The target is a type II toxin-antitoxin system HicB family antitoxin from Alphaproteobacteria.

Target sequence: MKRYRGFVPDIWWEEDDAAFHGRVSNVSDMIHFSAGSMTELQNAFEDSVDDYLEFCAEKGIEPKKPYSGRLALRLDPEVHAMADEAAKRTGRSLNQWIMDTVSEAASAENDRRRIRIRNR

Starting nanobody, numbered sequentially like the target: QVQLQESGGGLVQPGGSLRLSCAASGRTFSDYDMSWFRQAPGKEREFVAVATGDDGSTFYADSVQGRFTVSRDDAKNTVYLQMNSLKPEDTAVYYCAILVDTRYGWFAGYWGQGTQVTVSA

Computed backbone of the complex, before any changes:
């Protein structure tokens, strides 16, 4: 599925209700949607993002900004050099090496969960 | 201005009980789903329980089914979470949230600040 207005969908098939479900994966808020087909699921995702942003605007709430995947990182020079050399030894860019390393560390600490409210 | 305020967290032994409360102010939420989520250190926020606004039905995450009971008092604009048979795995910051229905799903429109629950010997 395509991202929409900076929001990224995470989707799955739910056997219990025979439907596709999704959530927005790159915000700290919870936004959930479902549809019976992949075509409708893209529409459901976009409509849910629009509803969330409209709700925030109407209520004077600042919407949570989606994580862009960009951050400013300041490393000690020694750490920076070590990371760069590790990346080169494995044929990766520094950015790729950092992303892989952070992803492995984060996965060891976190278990990602799909959220649903049953029997609405 | 809407505010959600959780209370009732604390330190408790395994097997013990706690009751969390979340008082909403600024408007009435009797027609909205009132829910609990939790977040353990280093983990994503996860669903715990919900009391629906339409018919008062309750739903629970599998990990808490049979141990936790959600209830609501619409006259006080408040949702409760009775937590029994607590385990170390239940240690987390507990958040209440008001869910807003959409055509295709829902989102959490309002969050509380959270209350810490710690289960340890």

All structures here are modelled, so read every effect on binding as a prediction rather than a measurement.

## Mutant 1: G109R

Problem: G109, in the binder's CDR3 loop, only grazes target F55 and I61. Might G109R weaken binding?

Solution: No, predicted binding is stronger, and this becomes the working design. The arginine forms a salt bridge with target D29, lies against Y52, C56 and I61, and hydrogen-bonds to the E62 backbone. These additions probably outweigh its closeness to the target's positive K64.

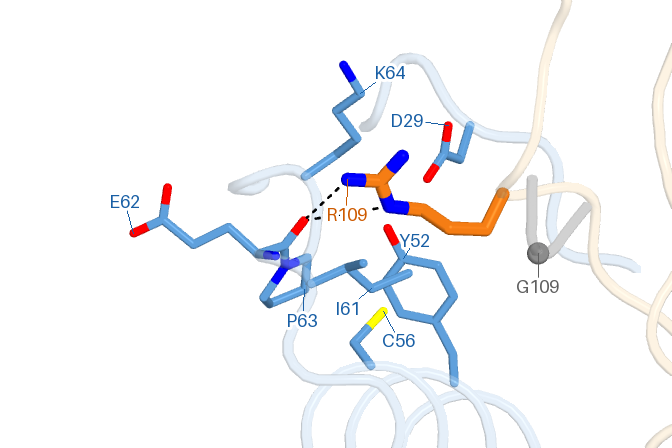
G109R near target D29, Y52, C56, I61 and E62, with the old side chain gray, the new one orange and target residues blue. In every panel, a dashed line is a polar contact in that particular model; only those that persist from model to model count as bonds in the text.

## Mutant 2: V100L, Y110P

Problem: In CDR3, V100 rests on target F55, and Y110 on F55 and I61. Does V100L with Y110P enhance affinity, reduce it or leave it unchanged?

Solution: It reduces predicted affinity. L100 keeps F55, but P110 meets target M30 instead of its former partners, and the binder shifts. Proline's constrained backbone may suit this loop poorly, though either mutation could be responsible.

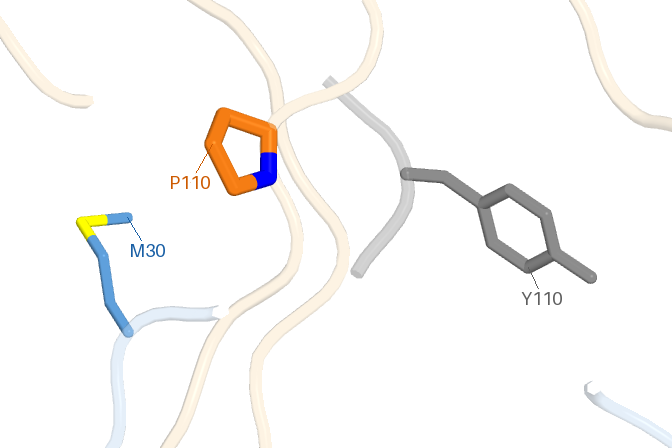
Y110P beside target M30, with the old binder laid onto the new pose.

## Mutant 3: W106T, R109G

Problem: CDR3's W106 lies against target M30 and H32 and hydrogen-bonds to H32, while R109 pairs with target D29. Is the W106T, R109G mutant worse than the working design?

Solution: Yes, it is predicted to bind worse. T106 retains only the backbone hydrogen bond to H32, G109 hardly reaches D29, and the pose moves. Losing two large side chains probably leaves too little contact.

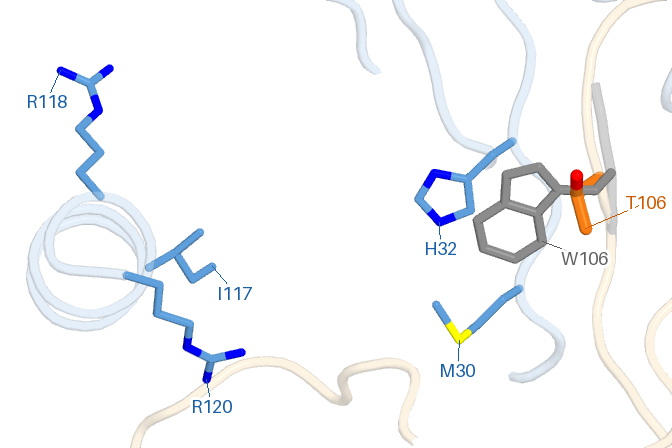
W106T with target M30, H32 and I117.

## Mutant 4: V50D, W106I

Problem: V50, in CDR2, has no steady partner, whereas W106 covers target M30 and H32. Would V50D with W106I make a weaker binder?

Solution: Yes, far weaker in the prediction. The mutant cannot be placed reliably, so its contacts are unknown. Losing the broad indole ring or adding a charge at 50 could each be costly.

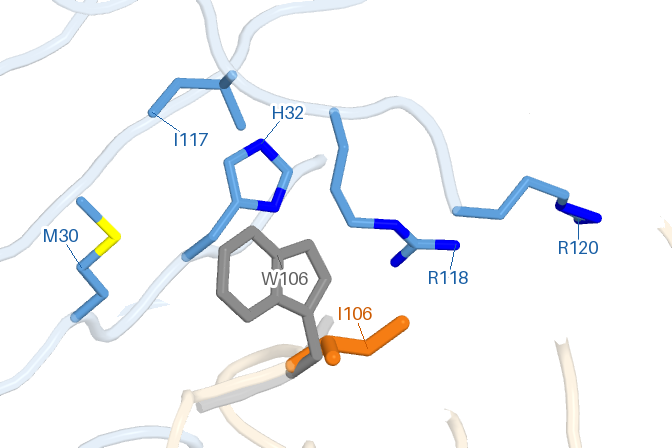
W106I near target M30 and H32, with the mutant laid onto the earlier design's pose.

## Mutant 5: Y32L, Y104K, R109G

Problem: The binder's Y32, in CDR1, brushes target F55. CDR3's Y104 contacts target A44 and D47 and bonds backbone to backbone with S34, while R109 bridges to target D29. How would you categorise Y32L, Y104K and R109G together?

Solution: They are predicted to enhance affinity, and all three enter the working design. L32 nestles against target F55, K59 and I61. K104 keeps S34 and A44 and forms a salt bridge with D47, and binder D31 gains one with target K59. These gains apparently outweigh the lost arginine contacts, but no single mutation can take the credit.

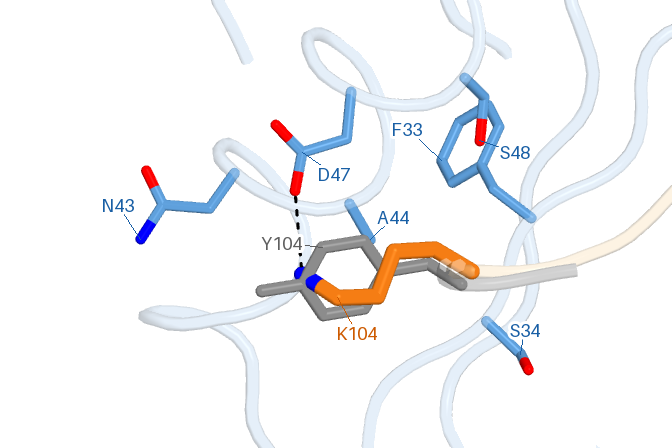
Y104K among target S34, A44 and D47.

## Mutant 6: V100L, A108M

Problem: V100 touches target F55, and CDR3's A108 shares a backbone hydrogen bond with target M30. Does the V100L, A108M mutant bind worse than the working design?

Solution: Yes, predicted binding is far worse. Both interactions survive, and M108 even adds packing against M30, so the contacts do not explain the drop. Extra bulk may strain the loop.

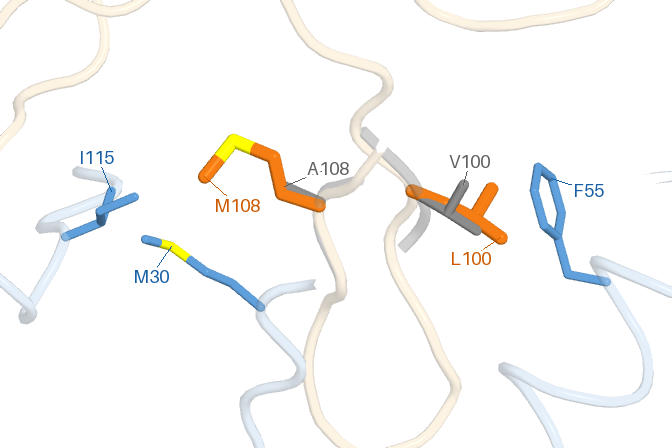
A108M and V100L with target M30, F55 and I115.

## Mutant 7: K104Y, Y110M

Problem: K104 engages target S34, A44 and D47, and Y110 leans on target I61. Could K104Y with Y110M weaken binding?

Solution: No, the model favors stronger binding, and both mutations join the working design. Y104 trades the D47 salt bridge for packing, while M110 still meets I61. The contacts offer no clear reason for the gain, though it suggests that position 104 needs no charge.

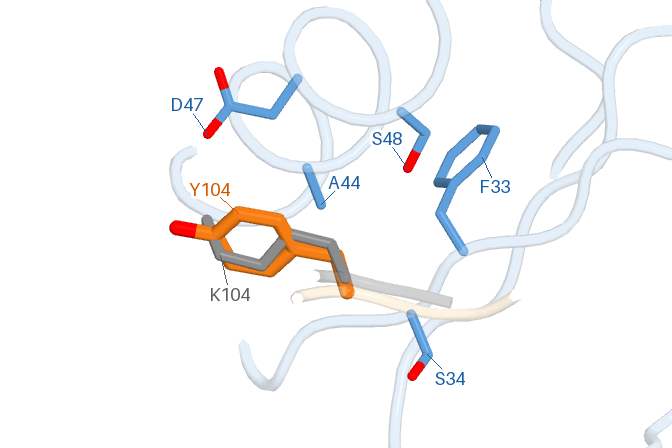
K104Y beside target S34, A44 and D47.

## Mutant 8: L99R, G105D, W106L

Problem: Within CDR3, L99 has no steady partner, G105 skims target H32 and F33, and W106 contacts target M30, H32 and I115. Are L99R, G105D and W106L together enhancing, reducing or neutral?

Solution: They sharply reduce predicted affinity, and no dependable pose emerges. Removing the tryptophan is a plausible cause, but the two new charges may also disturb the loop.

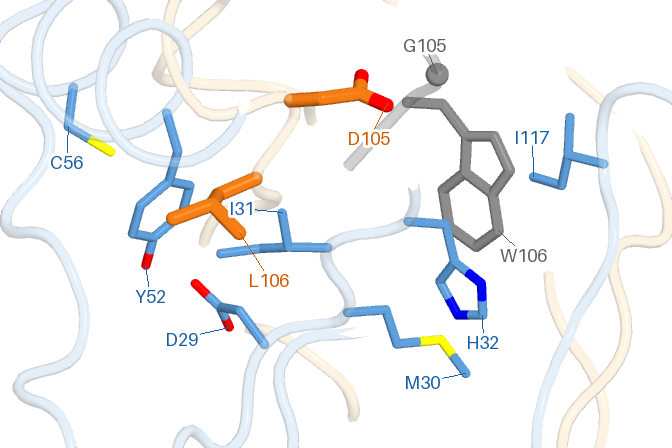
W106L and G105D near target M30, I31 and H32, with the mutant laid onto the earlier design's pose.

## Mutant 9: R27D, G105Y, W106H

Problem: CDR1's R27 is marginally in touch with target K59, G105 skims target H32 and F33, and W106 spans target M30, H32 and I115. Is the R27D, G105Y, W106H mutant worse than the working design?

Solution: Yes, it is predicted to be much worse, and its placement is uncertain. Histidine is aromatic but smaller and more polar than tryptophan, so it may cover this patch poorly. The other mutations could contribute too.

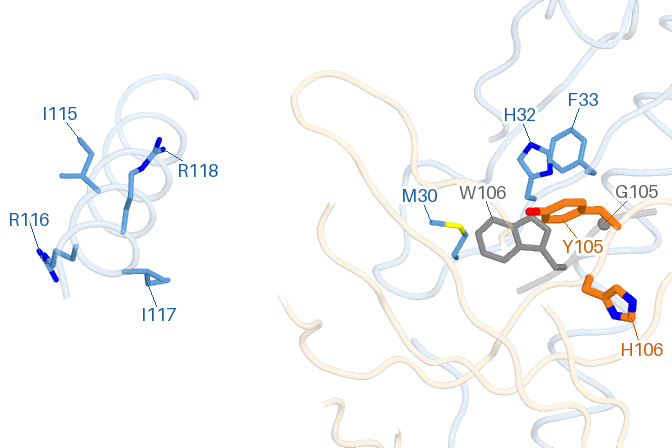
W106H and G105Y with target M30, H32, F33 and I115.

## Mutant 10: R103K, Y104F

Problem: CDR3's R103 lightly touches target D47 and D51, and Y104 contacts target S34, A44 and D47. Do R103K and Y104F make a weaker binder?

Solution: No, predicted binding is about equivalent, and the working design stays. Although the pose shifts, F104 reproduces the tyrosine's contacts and K103 remains peripheral. The tyrosine hydroxyl therefore seems dispensable.

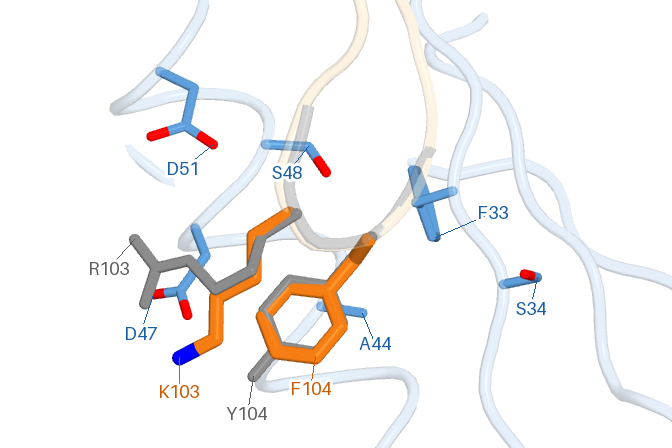
Y104F and R103K near target S34, A44, D47 and D51.

## Mutant 11: Y104R, G105D

Problem: Y104 sits against target A44 and D47, and G105 makes slight contact with target H32 and F33. Which way, if any, does Y104R with G105D move affinity?

Solution: Predicted affinity falls. Yet R104 forms salt bridges with target E40 and D47, and D105 presses against H32 and F33. The contacts alone do not account for the loss. Perhaps the loop needs glycine's flexibility, or aspartate pays too much for shedding water.

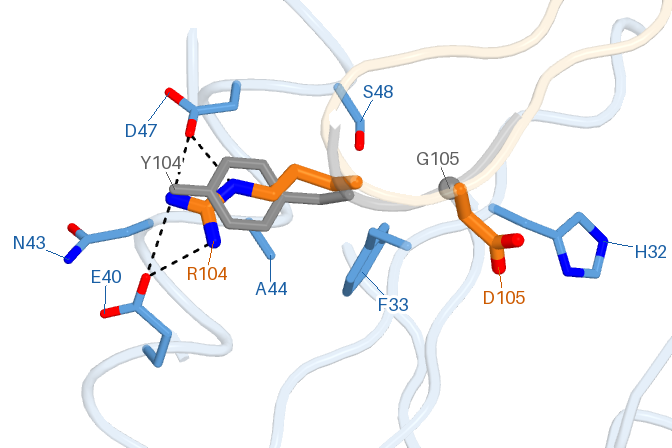
Y104R and G105D with target H32, F33, E40 and D47.

## Mutant 12: L32N, A108L, M110Y

Problem: Binder L32 rests on target F55 and K59, A108 bonds to the target's M30 backbone, and M110 touches target I61. Is the L32N, A108L, M110Y mutant worse than the working design?

Solution: Yes, far worse by prediction. Polar N32 nearly loses both partners, L108 adds contact with M30, and Y110 keeps I61. Lost hydrophobic packing at 32 may matter, as may bulk at 108, echoing the A108M mutant.

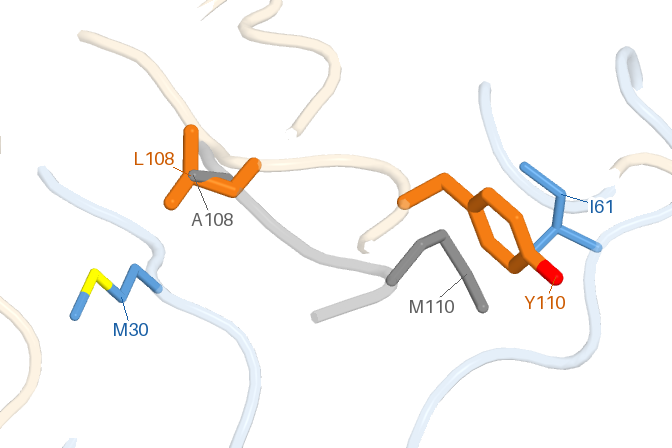
A108L and M110Y beside target M30 and I61.

## Mutant 13: R27K, T102D

Problem: R27 just reaches target K59, and CDR3's T102 lies against target D51. Might R27K with T102D weaken binding?

Solution: Yes, predicted binding is much weaker. K27 gains a hydrogen bond to the K59 backbone, but D102 puts a negative charge against D51. Repulsion between the two carboxylates is the likely cost.

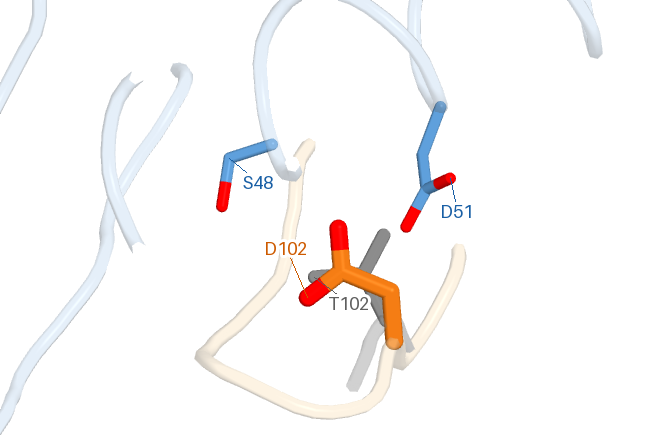
T102D next to target S48 and D51.

## Mutant 14: D31K, W106L

Problem: Binder D31, in CDR1, forms a salt bridge with target K59, and W106 covers target M30, H32 and I115. How would you classify D31K with W106L?

Solution: The pair greatly reduces predicted affinity. K31 finds no steady partner, and L106 keeps only the backbone bond to H32. Both the lost charge pair and the lost ring packing probably count.

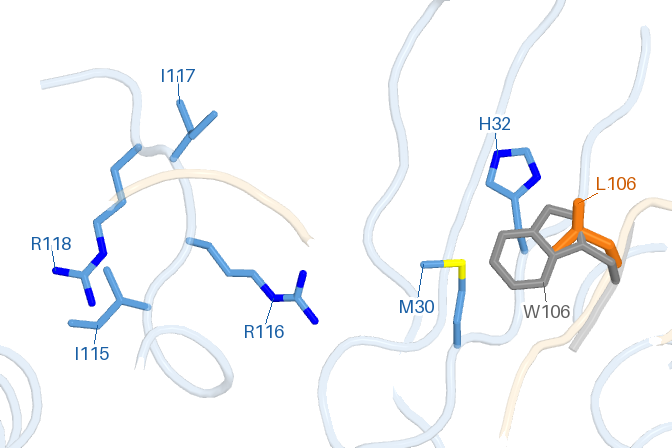
W106L with target M30, H32 and I115.

## Mutant 15: M110N

Problem: M110 lies against target I61. Is the M110N mutant worse than the working design?

Solution: No, the two are predicted to be comparable, so M110 stays. N110 only grazes target D29 and I61, which suggests that close packing from this position contributes little.

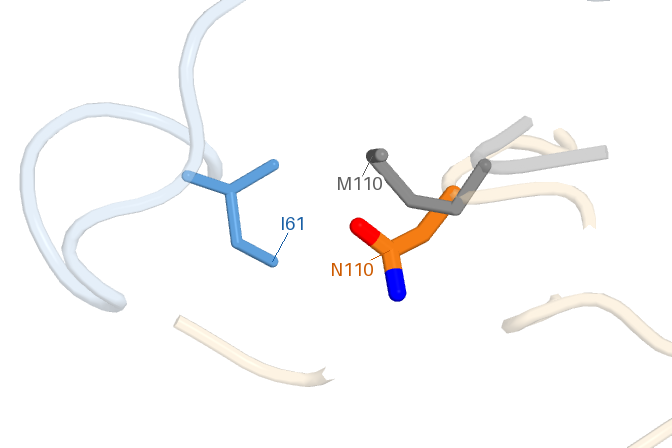
M110N beside target I61.

## Mutant 16: T102V, F107L

Problem: T102 touches target D51, and CDR3's F107 fits against target I31, Y52 and F55. Would T102V with F107L give a weaker binder?

Solution: Yes, the prediction is far weaker. V102 still meets D51, while L107 keeps I31 and Y52 but loses F55. Leucine may underfill this aromatic site, and valine offers D51 no hydroxyl.

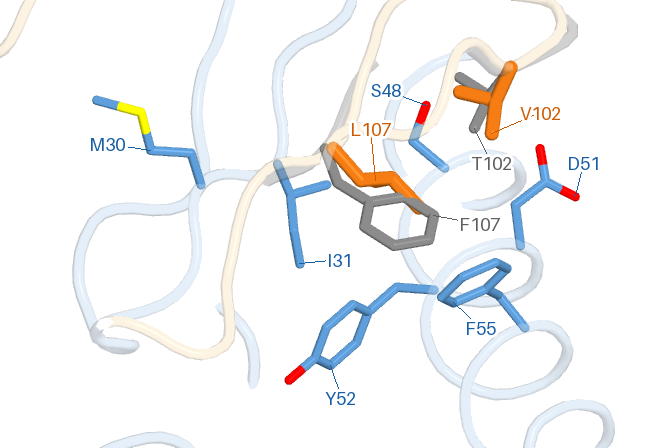
F107L and T102V among target I31, D51, Y52 and F55.

## What the predictions favor

The best design is mutant 7, which differs from the start only by Y32L and Y110M. It is predicted to bind far better than the start, with a confidently modelled interface.

Final sequence: QVQLQESGGGLVQPGGSLRLSCAASGRTFSDLDMSWFRQAPGKEREFVAVATGDDGSTFYADSVQGRFTVSRDDAKNTVYLQMNSLKPEDTAVYYCAILVDTRYGWFAGMWGQGTQVTVSA

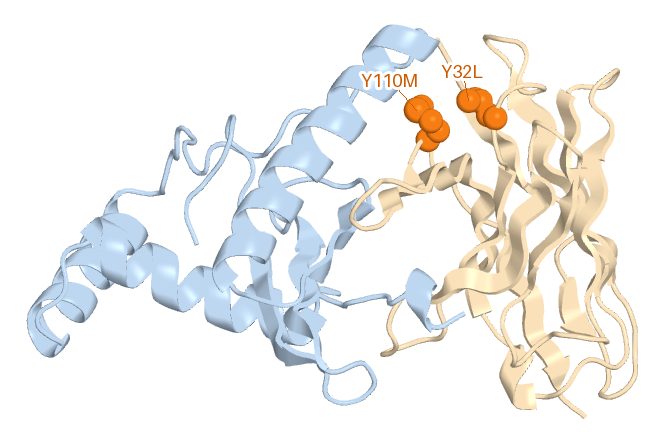
The whole final complex, with the target pale blue, the binder pale orange and side chains that differ from the start as orange spheres.

The predictions favor a CDR3 that pairs with the target's strand, through backbone hydrogen bonds from binder positions 104, 106 and 108 to target S34, H32 and M30. Large aromatics suit this stretch: W106 over target M30, H32 and I115, and F107 against target I31, Y52 and F55. Every mutant replacing either fares worse, although each carries other mutations too.

Nearby, the models favor hydrophobic cover for target F55 from binder L32, I98 and V100, and an acidic binder residue at 31 facing target K59. Framework F37, R45 and W111 close around target M30. Tyrosine or phenylalanine serves at 104, and methionine or asparagine at 110. Arginine at 109 helps the starting design, but the best design does without it.

With the same caution about combined mutations, the predictions favor keeping G105 and A108 small and retaining threonine at 102, where an acid would confront target D51. Avoid proline at 110, and do not assume that extra salt bridges or bulk will improve the fit.